Q: The target is Photosystem I assembly protein Ycf3 from unclassified Methanothrix: MKGLDLYNDDKIEESLQAYNRALELNPNDAEAWNNKGIDEGLLGRYDDALVSFSNAVAINESYAEAWYNMGVIYDYKGYYMTAVQAYKKATQLNPSYQKALVRRNADTDIVMARSLSCACSDPIILV

The starting nanobody, numbered sequentially along its chain, is: EVQLVESGGGVVQPGGSLRLSCVASRITYELDFMAWYRQTPGNQRDWLATIIVGDITSYADSVKGRFTVSRDNAKNTVYLQMNSLRPEDTALYYCRDILSGYWGQGTLVTVSS

The predicted pose of the binder on its target:
Amino acid sequence: MKGLDLYNDDKIEESLQAYNRALELNPNDAEAWNNKGIDEGLLGRYDDALVSFSNAVAINESYAEAWYNMGVIYDYKGYYMTAVQAYKKATQLNPSYQKALVRRNADTDIVMARSLSCACSDPIILV
Amino acid sequence: EVQLVESGGGVVQPGGSLRLSCVASRITYELDFMAWYRQTPGNQRDWLATIIVGDITSYADSVKGRFTVSRDNAKNTVYLQMNSLRPEDTALYYCRDILSGYWGQGTLVTVSS
């Protein structure tokens, strides 16, 4: 499995380099930015992935999949409120986006639970 | 709705520096997705730099190493520090709140000898 994982990482690196070359030629390619972000996320480069997804939505604000992908990374990093905002945007752009809706609801529940249990240390959430 | 006001533009010689400011008001987000763009006459707005939650930043290749985006959350202000300016940097500069999609009205930067 380790040898196969390294082989798969090499293929992802080749894909990533191809997107980097495409973006040198056309930095306004939102799909290339999103796909670069997917590759970076698969390699565990989460901050780089966030940068790539943010560029995709900066170029195409209606790119629901890029918003969803940002949400997934923020969710993994424990930034649940940030993830909720990203998923909310994805579901606003595509109301039938079930993956985004499910994650949005789950993270909303986590945020509400933290709000109730951590009243003293977060003044914007204190009720 | 969010309101964005850019400032800090002006006339500068090649090699000079300018710092642009974008003051955001009516923002209720915990998430801040802000970007800078520029536009020359007859062309589309070009993306330059983005700053997101955690002060993670990214830059277009044309400005990387010369421009720096930063944020002061206490002032709801995003900055674009522009160094080593060139005549091709002459443009109208805009900030944008990516989450809402709203644009500022722009601030003019002219780089001429």

A: All structures and binding effects here are computed rather than measured.

Q: What does S58N/L99F do to the nanobody?

A: It is predicted to weaken binding. In CDR2, Asn58 stays against the target's Val51 but lacks serine's hydrogen bond to Asn55. In CDR3, Phe99 keeps leucine's contact with target Trp67 and reaches Thr82, Gln85 and Ala86, but loses a backbone hydrogen bond to Lys89. The lost bonds may outweigh the added surface.

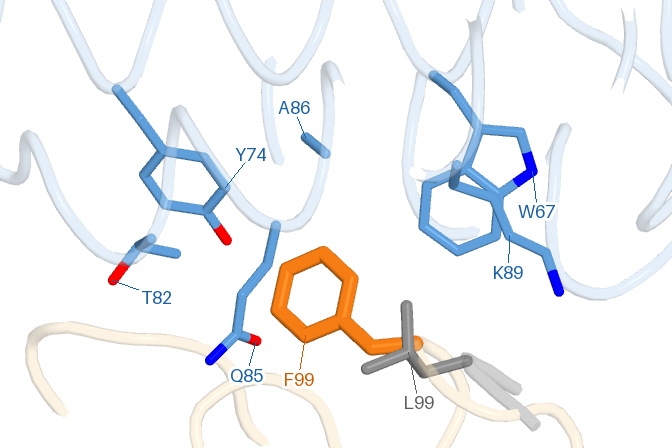
L99F, with the old side chain gray, the new one orange, and target residues including Trp67, Gln85 and Lys89 blue. In every panel, a dashed line is a polar contact in that particular model; a bond that most other predictions lack is treated as absent in the text.

Q: And I52V/I56E, both in CDR2?

A: The calculation strongly disfavors it and gives no reliable pose. Originally, Ile52 lies against the target's Leu50 and Ser54, and Ile56 against Asp47 and Val51. Valine has less reach, and glutamate could be repelled by Asp47.

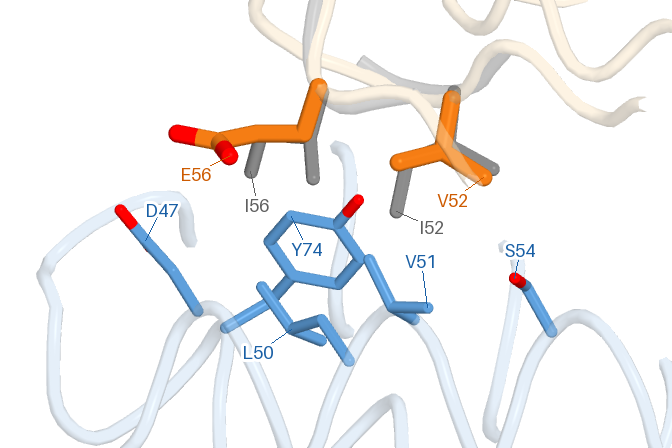
I52V/I56E laid onto the earlier pose, near target Asp47, Leu50, Val51 and Ser54.

Q: How does F33Y/G101A fare?

A: It is inferior by the score, and its placement is uncertain. Phe33 in CDR1 normally meets the target's Trp67, Met70 and Tyr74, a hydrophobic patch that may not suit a hydroxyl. Gly101 in CDR3 only grazes target Glu61, though alanine could constrain the loop.

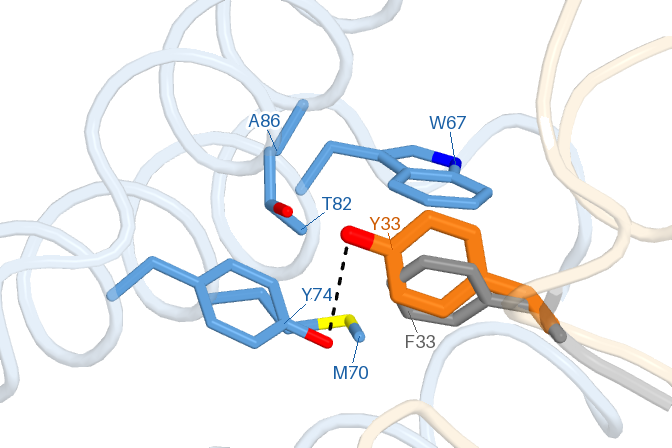
F33Y beside target Trp67, Met70 and Tyr74.

Q: What about T57S/L99F?

A: The modelled interaction gets weaker. Serine loses Thr57's faint CDR2 contact with target Val51. Phe99 meets the target's Trp67, Thr82 and Gln85 and this time keeps the Lys89 bond, so losing that bond cannot explain both Phe99 results. The contacts offer no clear cause.

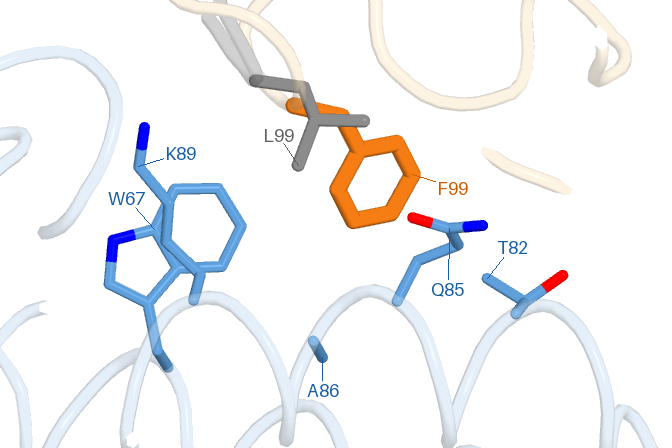
L99F among target Trp67, Thr82, Gln85 and Lys89.

Q: What happens with L31V/F33L in CDR1?

A: This variant is predicted to destabilize the complex. Position 31 has no lasting target contact either way. Leu33 meets the target's Ser54 in place of Trp67, Met70 and Tyr74, the pose shifts, and the binder's Leu99 loses its bond to Lys89. The patch seems to need a broad ring.

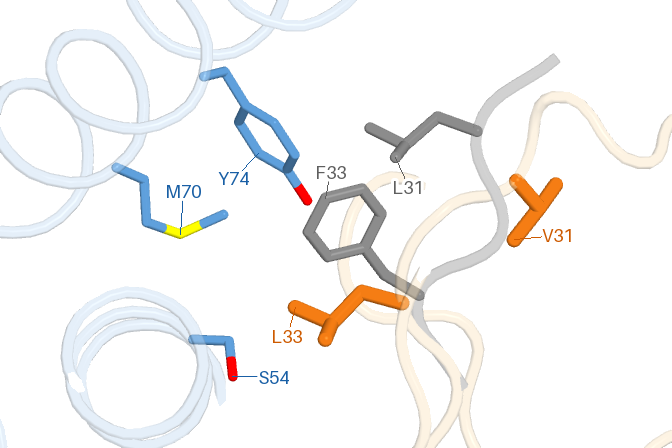
L31V/F33L near target Ser54, Met70 and Tyr74, with the old binder laid onto the new pose.

Q: And F33S/T50D?

A: It is far inferior by the score, with no dependable pose. Serine is probably too small and polar to replace Phe33. Aspartate may also bury a charge where CDR2's Thr50 brushes the target's Ser54, Asn55 and Ala58.

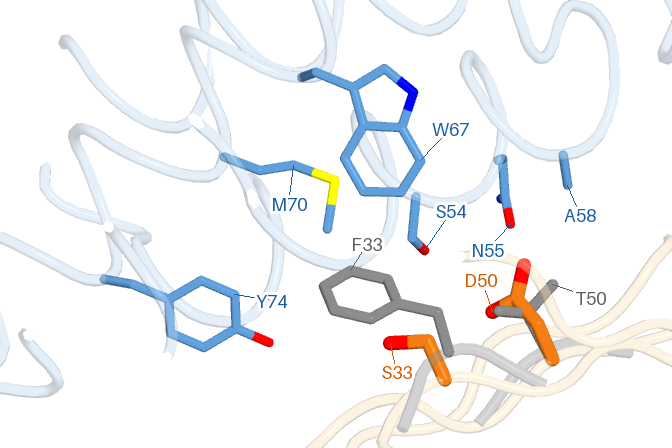
F33S/T50D laid onto the earlier pose, near target Ser54, Asn55, Trp67 and Met70.

Q: What does I52L/L99F do?

A: It is predicted to strengthen binding greatly and becomes the working design. Leu52 keeps the target's Leu50 and Ser54 and adds Val51, perhaps because branching farther from the backbone suits this helix. Phe99 rests against Trp67, Gln85 and Lys89, retaining the backbone bond. The gain comes although the binder's Tyr37 and Ser58 lose hydrogen bonds, and neither mutation is isolated.

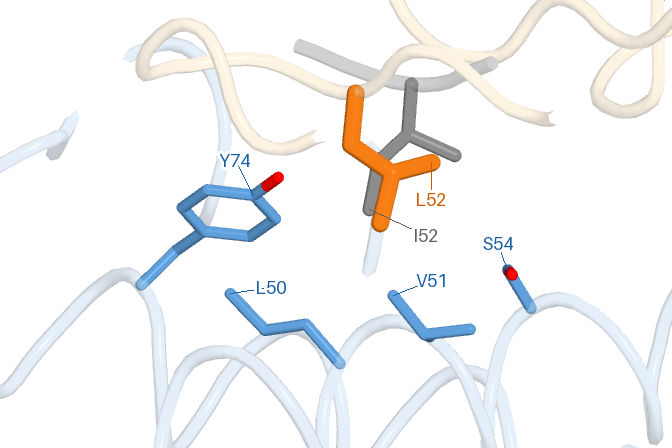
I52L against target Leu50, Val51 and Ser54.

Q: How about Y29E/V53T?

A: The calculation favors it, and both mutations join the working design. Position 29 in CDR1 makes no stable target contact before or after. In CDR2, Thr53 matches valine, nestling against the target's Tyr74, Tyr79 and Thr82 with a backbone hydrogen bond to Tyr74. These unchanged contacts do not explain the gain.

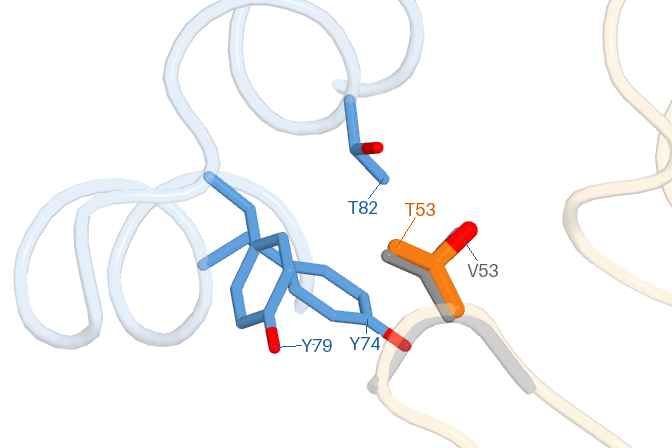
V53T beside target Tyr74, Tyr79 and Thr82.

Q: What comes of S58Q/R96I?

A: Predicted binding weakens. Gln58 gains a hydrogen bond to the target's Asp48. In CDR3, however, Ile96 still touches target Ala58 but loses arginine's hydrogen bond to that backbone and its salt bridge with Glu61. Removing the charge is a plausible cost.

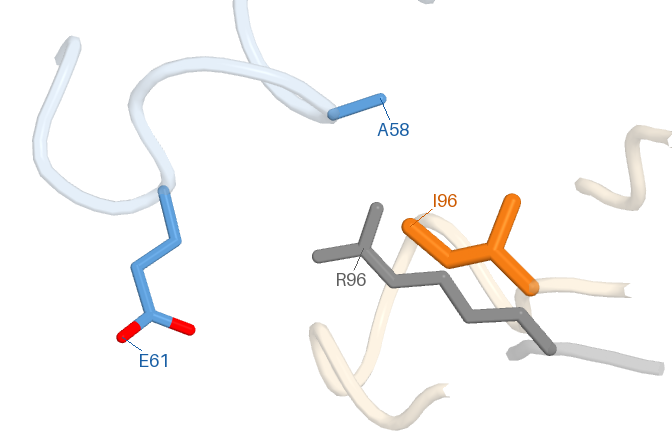
R96I near target Ala58 and Glu61.

Q: And T53G/G54L in CDR2?

A: The score is essentially unchanged, so the working design stays. Gly53 keeps the backbone bond to target Tyr74 but gives up threonine's packing. Leu54 reaches Tyr74, Lys77 and Tyr79, where glycine only skimmed Tyr79, so it may compensate for its neighbor.

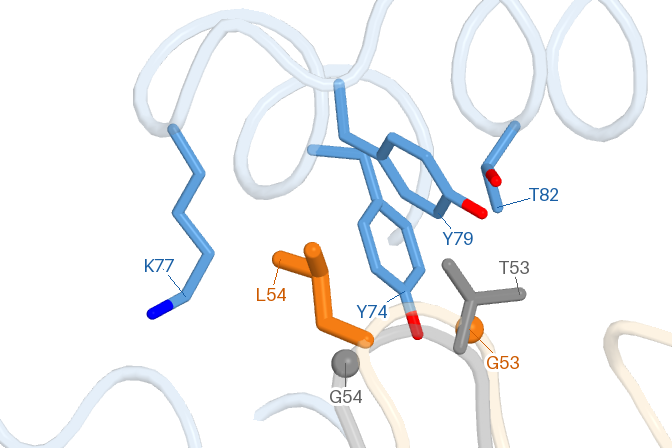
T53G/G54L by target Tyr74, Lys77, Tyr79 and Thr82.

Q: What does D32L/L52I do?

A: The modelled interaction gets weaker. In CDR1, Leu32 trades aspartate's slight contact with target Thr82 for one with Gln85. Ile52 holds Leu50 but loses Val51 and Ser54, which suggests leucine fits better there.

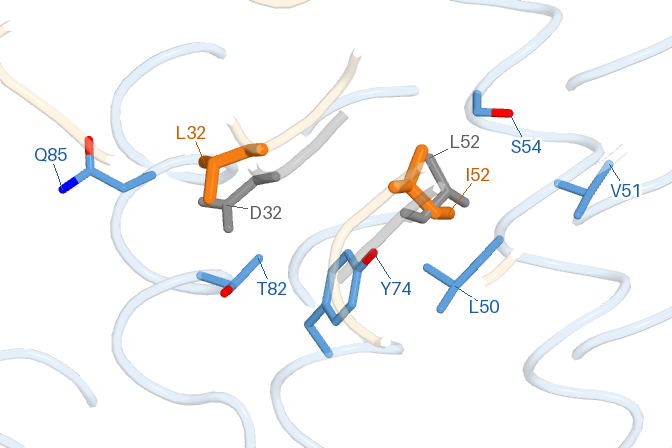
D32L/L52I near target Leu50, Val51, Ser54 and Gln85.

Q: And L52I/T53H?

A: This pair is predicted to destabilize the complex markedly. Ile52 again retains only target Leu50. His53 touches Tyr74 and Tyr79 but loses Thr82 and the backbone bond, while the binder's Phe33 leaves Tyr74 and Thr82. The bulkier histidine may push the loop out of place.

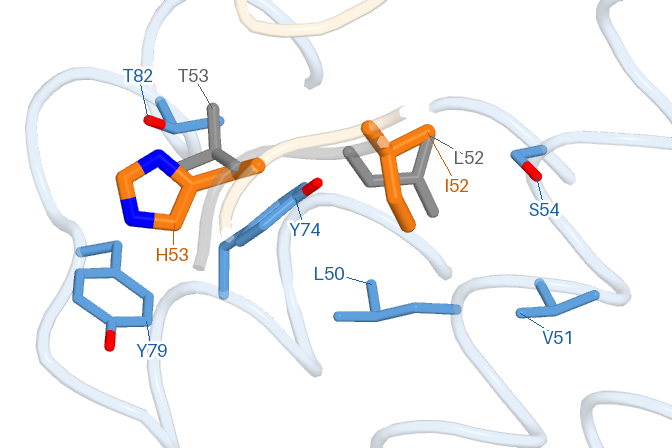
L52I/T53H near target Leu50, Tyr74, Tyr79 and Thr82.

Q: How does G54Y/R96T fare?

A: It is heavily disfavored by the calculation. Tyr54 leans on the target's Tyr79, but the binder's Thr53 loses its bond to Tyr74. Thr96 makes no lasting contact, forfeiting Ala58 and the Glu61 salt bridge. Both loops appear to lose an anchor.

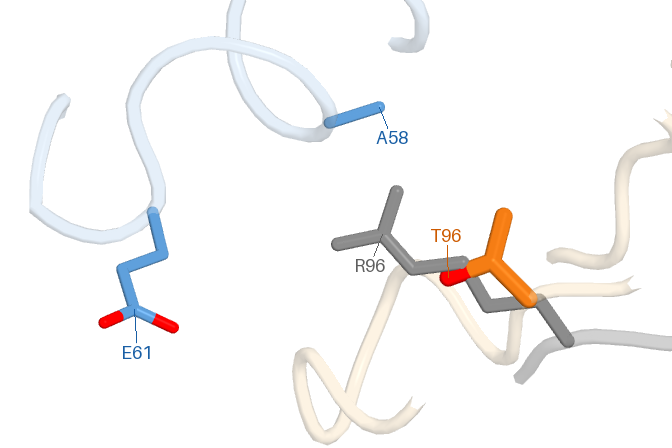
R96T near target Ala58 and Glu61.

Q: What about G54M/S58W?

A: Predicted binding is much weaker, and no trustworthy pose emerges. Both mutations enlarge small CDR2 residues, Gly54 near the target's Tyr79 and Ser58 against Val51. Crowding is possible, but the cause is unresolved.

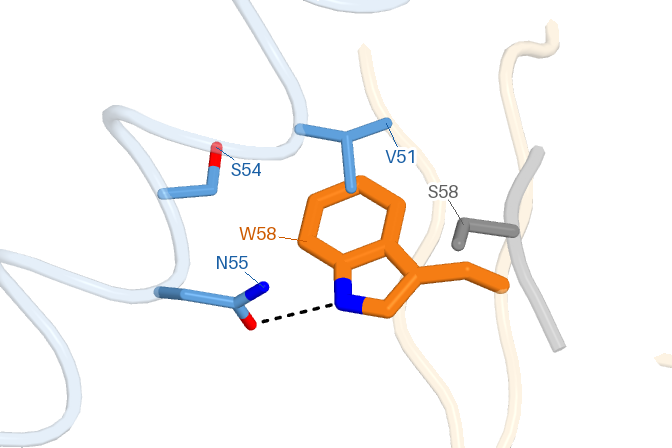
S58W beside target Val51, Ser54 and Asn55.

Q: And L52F/R96N?

A: The variant is far inferior by the score and cannot be placed with confidence. Phenylalanine may be too large for leucine's spot by target Leu50, Val51 and Ser54, and neutral asparagine cannot replace arginine's salt bridge to Glu61.

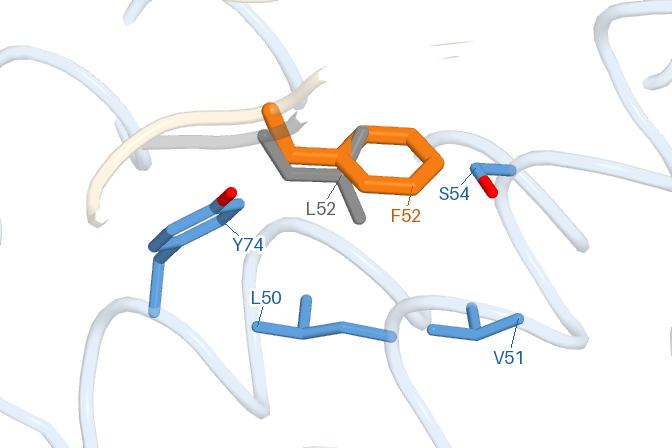
L52F beside target Leu50, Val51 and Ser54.

Q: What happens with L52W/T53L?

A: The modelled interaction gets much weaker, leaving the pose in doubt. Tryptophan and leucine both add bulk where Leu52 and Thr53 already sit against the target's Leu50 and Tyr74, respectively, and there may be no room.

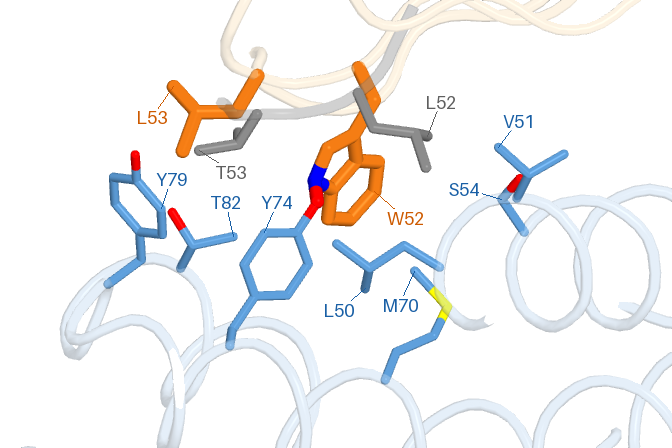
L52W/T53L laid onto the earlier pose, near target Leu50, Ser54, Tyr74 and Tyr79.

Q: How about G54Q/I56V?

A: It is predicted to weaken binding sharply. Val56 keeps isoleucine's contact with target Asp47, and Gln54 gains a hydrogen bond to Tyr79. However, the binder's Thr53 loses both Tyr79 and its bond to Tyr74. Glycine may permit a loop shape that is harder to hold with a side chain beside Thr53.

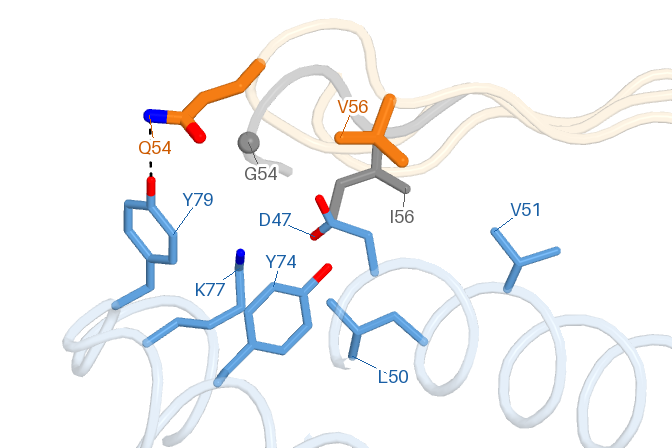
G54Q/I56V near target Asp47, Tyr74 and Tyr79.

Q: What does R96K/I98F do in CDR3?

A: It is predicted to stabilize the complex, and the working design takes both mutations. Lys96 preserves the salt bridge to target Glu61 while letting go of Ala58. Phe98 covers Ala58 and Glu61, where isoleucine met Val57 and Ala58. The binder's Phe33 trades Tyr74 and Thr82 for Ser54 and Val57, and Thr53 gains a hydrogen bond to Thr82. This repacking with the charge retained may account for the gain.

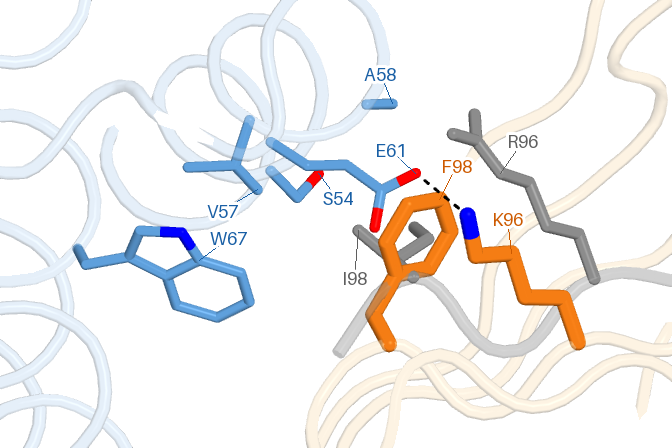
R96K/I98F beside target Val57, Ala58 and Glu61.

Q: And L52F/S58D?

A: The calculation disfavors it by a wide margin. Phe52 keeps target Ser54 but exchanges Leu50 for Val51, and the binder's Ile56 also loses Leu50. Asp58 still touches Val51, putting a charge against a nonpolar side chain. Either could be costly.

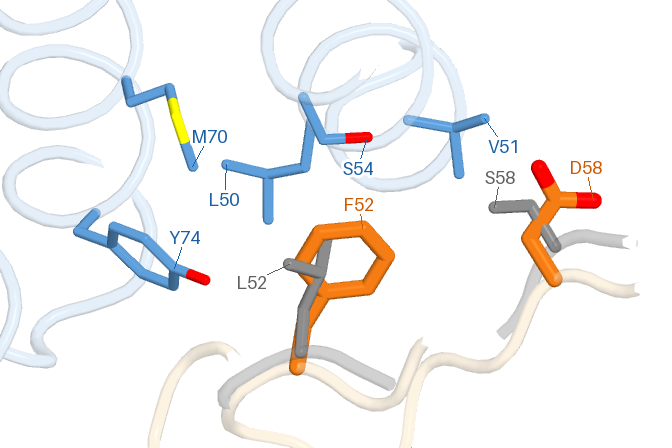
L52F/S58D near target Leu50, Val51 and Ser54.

Q: Which design is best overall?

A: The one carrying Y29E/I52L/V53T/R96K/I98F/L99F, which is far superior to the start by the score and has a confidently predicted interface: EVQLVESGGGVVQPGGSLRLSCVASRITEELDFMAWYRQTPGNQRDWLATILTGDITSYADSVKGRFTVSRDNAKNTVYLQMNSLRPEDTALYYCKDFFSGYWGQGTLVTVSS

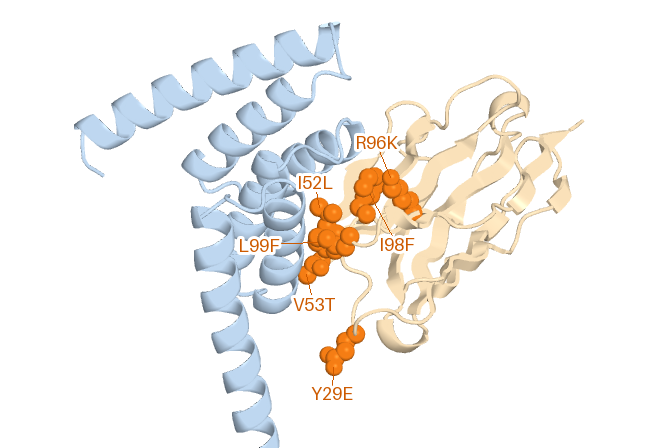
The whole final complex, with the target pale blue, the binder pale orange and side chains differing from the start as orange spheres.

Q: What does this target want from a binder?

A: The predictions favor hydrophobic cover on its helices, with a few polar anchors. Binder Phe33 spans the target's Ser54, Val57, Trp67 and Met70, Phe98 covers Ala58 and Glu61, and Phe99 lies against Trp67, Thr82, Gln85 and Ala86, although Phe99 brings a gain only alongside Leu52. Aliphatic Leu52 and Ile56 suit target Leu50, and small Ser58 suits Val51. Compact Thr53 hydrogen-bonds to the target's Tyr74 and Thr82, and a positive charge at binder position 96 pairs with Glu61.

The predictions disfavor replacing Phe33, aromatic rings at 52, bulk at 53, a neutral residue at 96, and larger or acidic residues at 58. Acid at 56 and enlarging Gly54 while Thr53 remains also fare poorly. Because the mutations come in pairs, each single-position preference is an inference.